# Shaping a nanobody against an HPt domain-containing protein

The target is an HPt domain-containing protein from Gammaproteobacteria.

Target sequence: MKELGSESPMESLFDIRSLEAITGGEPAALQRLLETLLASSRDDRTRLAELLALADLQGVAELAHRIKGAARVVGSSLLVESCSCLEKACQNPSESSERIANLASSLEGKLSAFEISISTELAKL

Starting nanobody, numbered sequentially rather than by an antibody scheme: EVQLVESGGGVVQPGGSLRLSCAASGFTIGDYVMYWYRQAAGIERELIASISTGGKTNYVDSVKGRFTISRDNSENTMYLQMNSLRAEDTGLYYCAAFNPQRLRSRDDYVYWGQGTLVTVSS

Structure prediction before any mutation:
């Protein structure tokens, strides 16, 4: 039975070393970064739903590209891969709308999980 | 126009050294966290080194002790000194700049260079 206090950070959601590189190890800066990441992720999920409702596949690809950039910087391999798959699918004229919808749903779920991880880290501060 | 231009790549023998440069225009690098990434054939880009706005450096284990990132704000240029090069260091090297304060704006918050090729061959 694992003790509650021995849980490691979720491996695939972000890399704490990347966050420390961004913040210089300062607690107030880390708090501000985490708040910014949380708000940005919520904006991204809202924007993703809007673009899908408009069937704006170029907009979806551009959004996935922007999310991927942030995901690389914070060391989130799952988000990078999900964004890459969605971006490529949106740029492929032969790709089915069902496949694109599935990839977008998967990205939304990973963003939601990322937000939970961020909120957990914020509660520790 | 914002631009990051890498230079200094080339062909070297194992054990050799190279110094990469990343010259920035259109923005002040001192306001950004600066990164070096490496991309081997068939693999996604991997972060290898970073330098914060305050000058704190970080490295992945595979390059610690061999590579040194530095920044010259007066020349608006970042460097990567690479010593004791190995065949596994072969790849495209990209610099990147990231400003987390721009994550919620429509402005670009990450800039990428086009890459400079490093080949380490016997």
């Amino acid at each position: 039975m694992k003790e509650l206090g021995s849980e490691s950070p979720m491996e695939s959601l972000f890399d704490i070393r990347s966050l420390e590189a961004i913040t210089g190890g300062e607690p107030a800066a880390l708090q501000r970064l985490l708040e910014t990441l949380l708000a940005s992720s919520r904006d991204d999920r809202t924007r993703l739903a809007e673009l899908l409702a408009l069937a704006d596949l170029q907009g979806v690809a551009e959004l996935a590209h922007r999310i991927k950039g942030a995901a690389r910087v914070v060391g989130s391999s799952l988000l990078v891969e999900s964004c890459s798959c969605l971006e490529k699918a949106c740029q492929n004229p032969s790709e089915s709308s069902e496949r694109i919808a599935n990839l977008a749903s998967s990205l939304e779920g990973k963003l939601s999980a990322f937000e939970i991880s961020i909120s957990t880290e914020l509660a520790k501060l | 126009e914002v631009q990051l231009v890498e230079s200094g790549g080339g062909v070297v023998q194992p054990g050799g050294s190279l110094r990469l440069s990343c010259a920035a225009s259109g923005f002040t690098i001192g306001d950004y966290v600066m990164y070096w990434y490496r991309q081997a054939a068939g693999i996604e880009r991997e972060l290898i080194a970073s330098i914060s706005t305050g000058g704190k450096t970080n490295y992945v284990d595979s390059v610690k002790g061999r590579f040194t990132i530095s920044r010259d704000n007066s020349e608006n240029t970042m460097y990567l000194q690479m010593n004791s090069l190995r065949a596994e260091d072969t790849g495209l090297y990209y610099c990147a700049a990231f400003n987390p304060q721009r994550l919620r704006s429509r402005d670009d918050y990450v800039y990428w260079g086009q890459g400079t090729l490093v080949t380490v061959s016997s």

All structures and binding outcomes here are predictions from modelled complexes, not measurements.

## CDR3, CDR2 and the base of CDR1

What does S105T do in the binder's CDR3? The mutant ranks far lower than the starting design, which remains the reference, meaning the best design so far. S105 makes a backbone hydrogen bond with target R66, whereas the threonine version cannot be placed reliably on the target. Threonine branches close to the backbone, so it may disfavor the loop shape this bond needs.

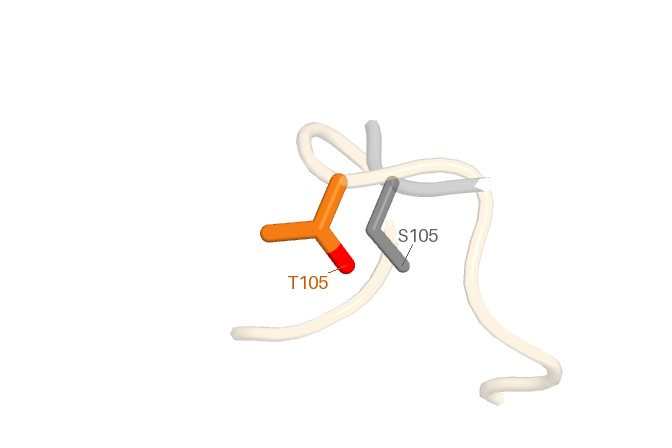
S105T, with the old side chain gray and the new one orange; target residues, blue in other close-ups, are too distant to appear. In every panel, a dashed line is a polar contact in that particular model; the text follows the consensus of the predictions, so the two can differ.

How does S52N/D107E fare? The pair is expected to enhance affinity and becomes the reference. In CDR2, S52 only grazes target A21, while the longer asparagine brushes the stretch from A21 to G24. In CDR3, E107 keeps the backbone hydrogen bond to target R66. Elsewhere, binder E44 now rests against target V80, and binder N58 against target A21. Neither substitution is tested alone, so the credit cannot be divided.

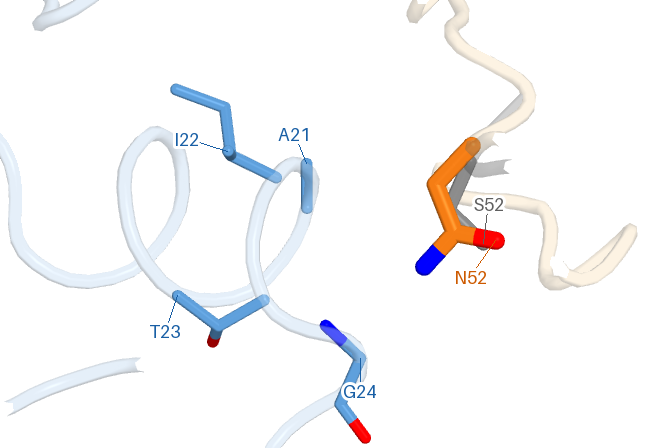
S52N beside target A21, I22, T23 and G24.

What about Y35R/V110F? It ranks much worse, and no dependable binding arrangement emerges. In the reference, Y35 of CDR1 lies against target V73, and V110 of CDR3 against target G69. A charge beside a hydrophobic valine could be costly, as could a large ring pressed against the helix, but this mutant cannot separate the two.

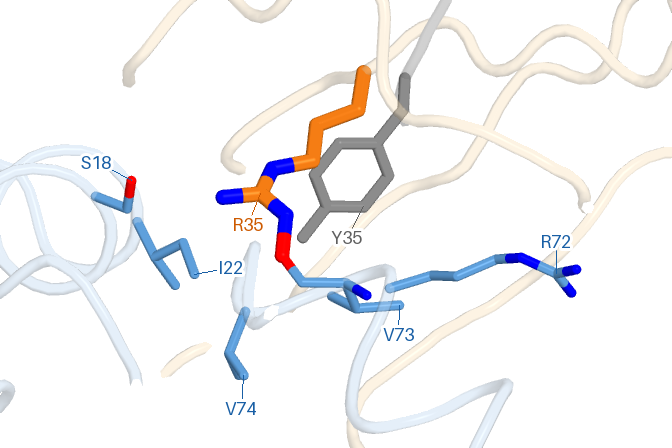
Y35R with target S18, I22, R72, V73 and V74.

## CDR3 around target R66

Does R102L make a difference? Yes, the modelled interface improves, and the substitution is carried forward. Both arginine and leucine make a backbone hydrogen bond with target R66, so the contacts do not explain the gain. One possibility is that shedding a positive charge helps near an arginine-bearing surface.

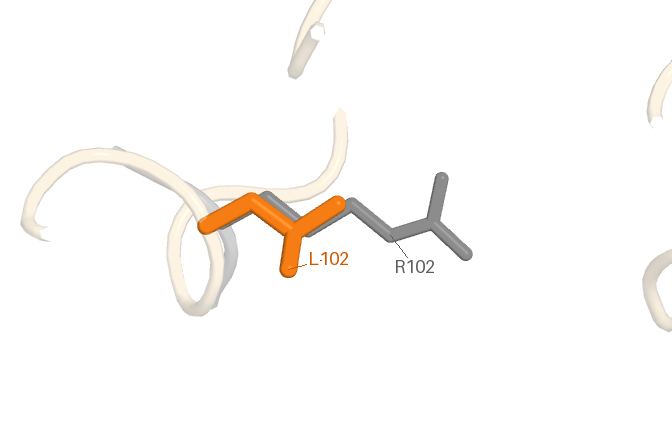
R102L, with no target residue near enough to draw.

What happens when Y109P puts a proline in the loop? The mutant ranks higher and takes over as the reference. Y109 lay against target R66 and A70 and hydrogen-bonded to the R66 backbone; proline keeps only the A70 contact. Meanwhile, binder E44 gains a hydrogen bond to target S84, and binder K56 leaves target G24. Proline restricts backbone motion, which may steady CDR3 enough to outweigh the lost contacts.

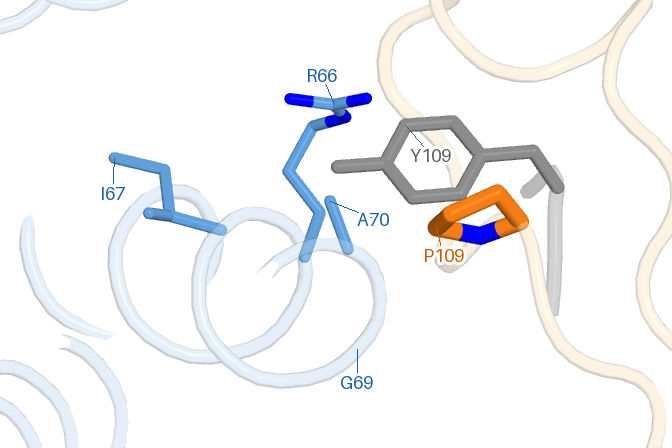
Y109P beside target R66, I67, G69 and A70.

How does position 105 respond to S105R? Predicted affinity falls, so serine stays. The backbone hydrogen bond to target R66 survives, leaving no clear cause among the contacts. An added positive charge in this part of the loop may be unwelcome.

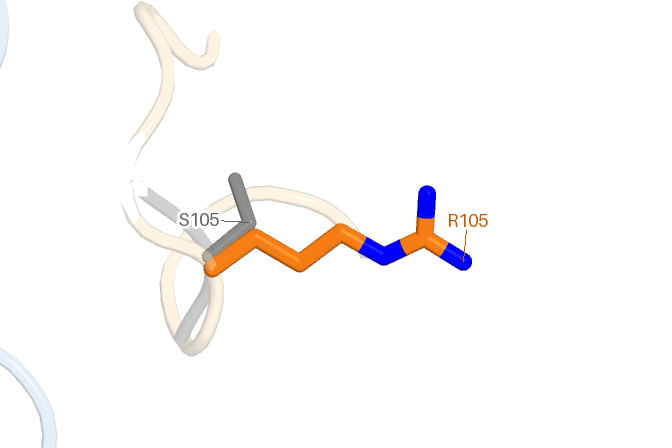
S105R, with no target residue in drawing range.

## The I22 and V73 patch and the neighboring helices

What comes of Y35W/R106G? This mutant ranks far below the reference and finds no convincing position on the target. Binder Y35 has only glancing contact with target I22 and V73 at this stage, while binder R106 leans on target R47 despite their like charges. Tryptophan might crowd its surroundings, or glycine might loosen CDR3; either could be responsible.

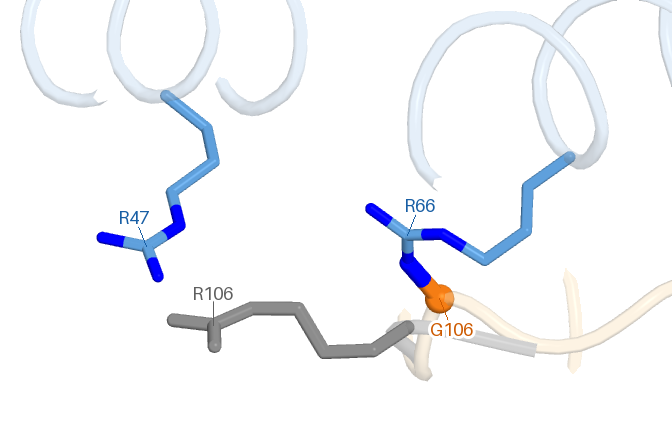
R106G with target R47 and R66.

Can methionine stand in for a ring in F98M? The modelled interface deteriorates sharply, and the binder's placement becomes uncertain. F98 in CDR3 bridges target I22 and V73. Methionine is hydrophobic too, which suggests that this patch needs the flat, rigid shape of phenylalanine as well as its greasiness.

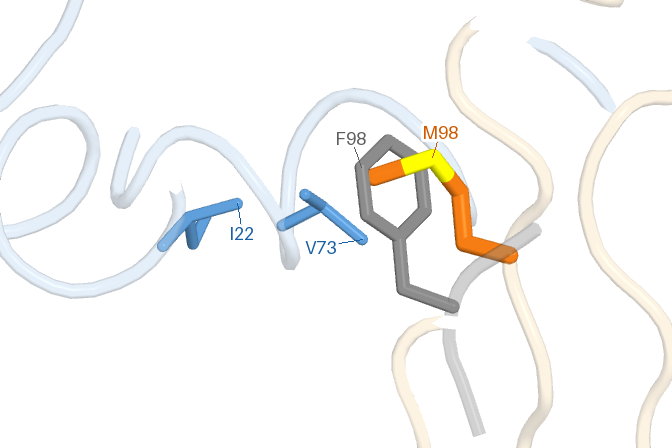
F98M beside target I22 and V73.

What is the effect of D108T? It ranks lower. Binder D108 skims target H65, R66 and G69, while threonine skims only R66. Binder V110 gains contact with target V73, but the binder's E44, R106 and P109 lose their respective links to target S84, R47 and A70. A residue with little direct contact may still influence how the whole nanobody sits.

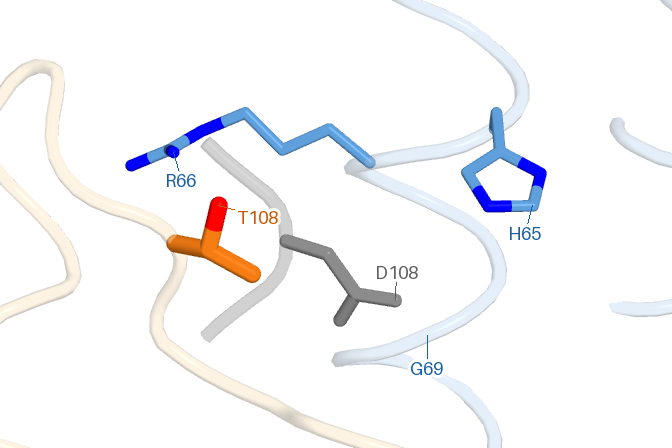
D108T with target H65, R66 and G69.

## CDR3 along the helix from T36 to D43

How does R104Y compare with the reference? It is expected to reduce affinity greatly. Binder R104 lies along target A39 and S40 and forms a salt bridge with D43. Tyrosine touches target T36 and A39 but has no charge to pair with the aspartate, and binder L103 also loses its backbone hydrogen bond to target R66. The salt bridge probably helps anchor this stretch of loop.

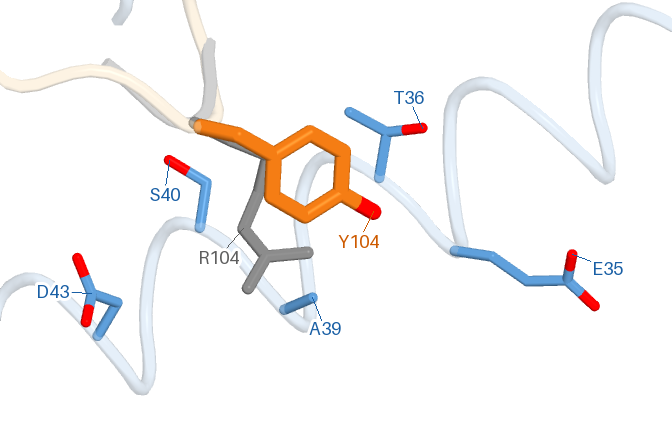
R104Y with target E35, T36, A39, S40 and D43.

And L103K, one position earlier? It ranks far worse, with no trustworthy model of the complex. Binder L103 nestles against target T36 and L37 and makes backbone hydrogen bonds with S40 and R66. Lysine likely brings a charge into a spot better suited to a nonpolar side chain.

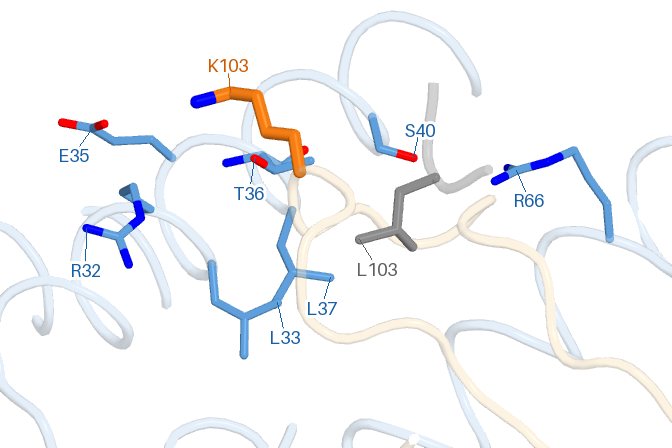
L103K laid onto the reference pose, among target residues including T36, L37, S40 and R66.

What if position 103 stays hydrophobic, in L103I/V110Y? Predicted affinity drops steeply, and again the binder cannot be positioned with confidence. Isoleucine branches earlier than leucine and may fit target T36 and L37 poorly, while tyrosine may be too bulky where valine met target G69. Because they change together, isoleucine's own effect is unknown.

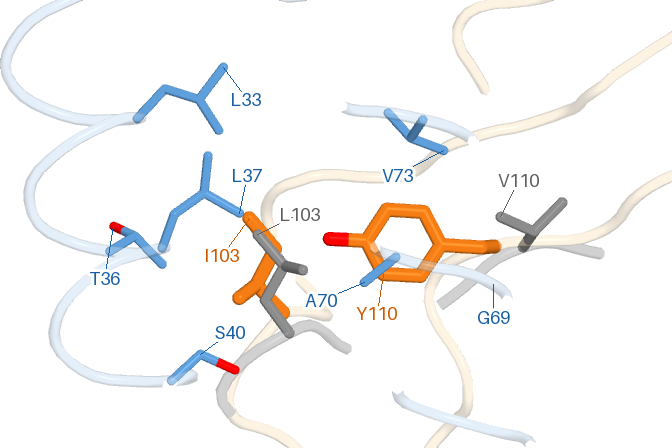
L103I/V110Y with target L33, T36, L37, S40, G69, A70 and V73.

## CDR3 facing H65 to G69

What does an aromatic ring bring in D108Y? The mutant ranks worse. Tyrosine turns aspartate's light touch on target H65 and R66 into firmer contact, and binder K56 and V110 gain contacts with target G24 and V73, respectively. However, the binder's Y37, E44 and R106 lose their interactions with target R72, S84 and R47. Closer local packing seems to come at the expense of other parts of the interface.

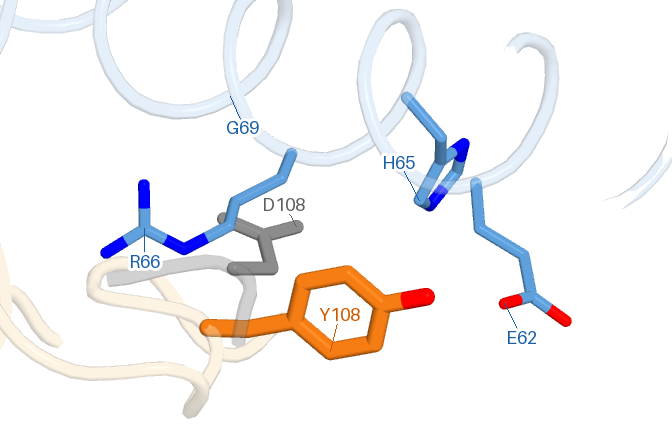
D108Y beside target E62, H65, R66 and G69.

Where does V110Q land? It ranks much lower, and its binding geometry is unresolved. Binder V110 sits against target G69, where the absence of a side chain lets a partner approach the helix closely. A compact, nonpolar valine plausibly suits that surface better than a longer, polar glutamine. The mutants carrying phenylalanine or tyrosine here fit this reading, though each has a second substitution.

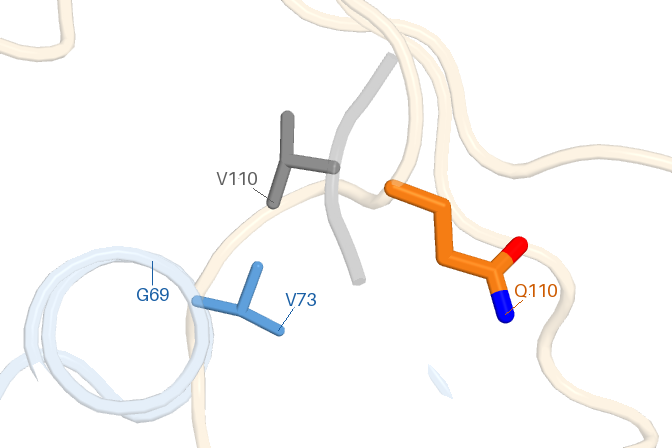
V110Q laid onto the reference pose, with target G69 and V73.

## CDR2 at A21 and CDR3 at R66

How does CDR2 respond to N52W? The modelled interface deteriorates markedly. In the reference, N52 hydrogen-bonds to the backbone of target A21; tryptophan rests against A21 without that bond. A small, well-placed polar group appears to matter more here than added surface.

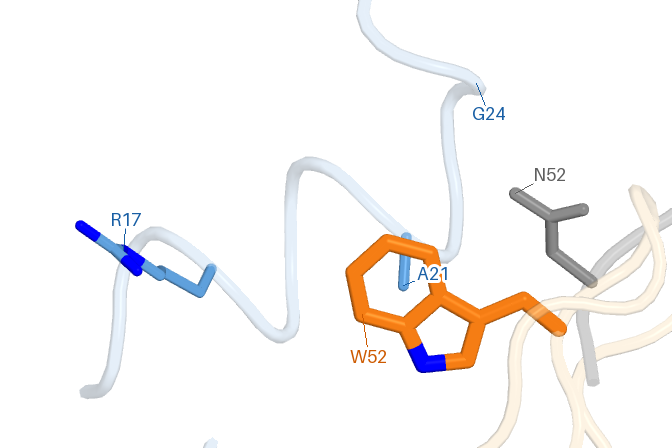
N52W with target R17, A21 and G24.

What follows from D108H? It is expected to reduce affinity. Histidine gives up aspartate's faint contacts and holds no steady one of its own, while gains and losses elsewhere match those of D108Y. Threonine, tyrosine and histidine all remove a negative charge near target R66, which may be their shared drawback.

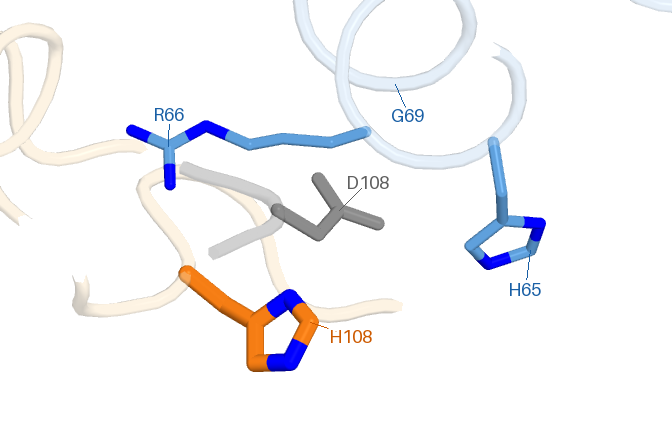
D108H beside target H65, R66 and G69.

What does the loop make of S105W? The mutant ranks far lower. Where serine made a backbone hydrogen bond with target R66, tryptophan yields no reliable complex. Serine outranks every replacement tried, possibly because it best accommodates the loop's shape. Size alone is not the explanation, since arginine costs less than threonine.

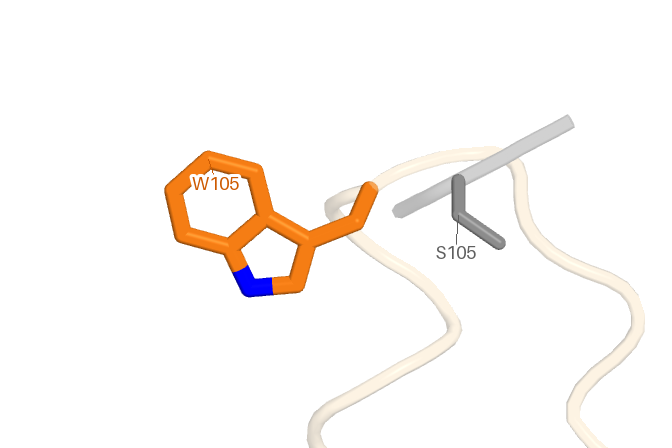
S105W, with no target residue close enough to show.

## What this target wants from a binder

The best design is S52N/R102L/D107E/Y109P, which ranks far higher than the start and has a confidently predicted interface.

Final sequence: EVQLVESGGGVVQPGGSLRLSCAASGFTIGDYVMYWYRQAAGIERELIASINTGGKTNYVDSVKGRFTISRDNSENTMYLQMNSLRAEDTGLYYCAAFNPQLLRSREDPVYWGQGTLVTVSS

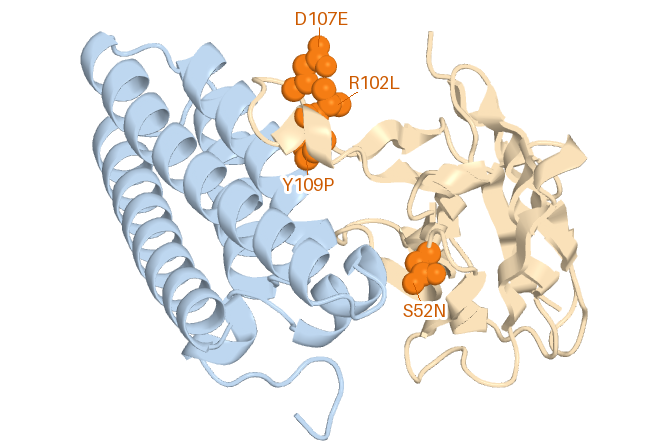
The final complex, with the target pale blue, the binder pale orange and the side chains that differ from the start as orange spheres.

CDR3 carries most of the interface. The predictions favor nonpolar side chains of particular shapes: aromatic F98 against target I22 and V73, L103 against target T36 and L37, P109 against target A70, and compact V110 against target G69. They also favor positively charged R104 opposite target D43. Around the loop's backbone hydrogen bonds to target R66, they prefer leucine over arginine at 102, a small serine at 105 and an acidic aspartate at 108.

Outside CDR3, the favored design has polar N52 bonding to the backbone of target A21, and V33 touching target I22. The framework contributes too: Y37, R45 and W112 surround target R72, while E44 forms a salt bridge with it and a hydrogen bond with target S84.

The predictions argue against a positive charge at binder positions 103 or 105, a flexible replacement for the ring at 98, loss of the charge at 104 or 108, and extra bulk at 52, 105 or 110. Y35 is prudently kept, although its replacements appear only alongside other substitutions.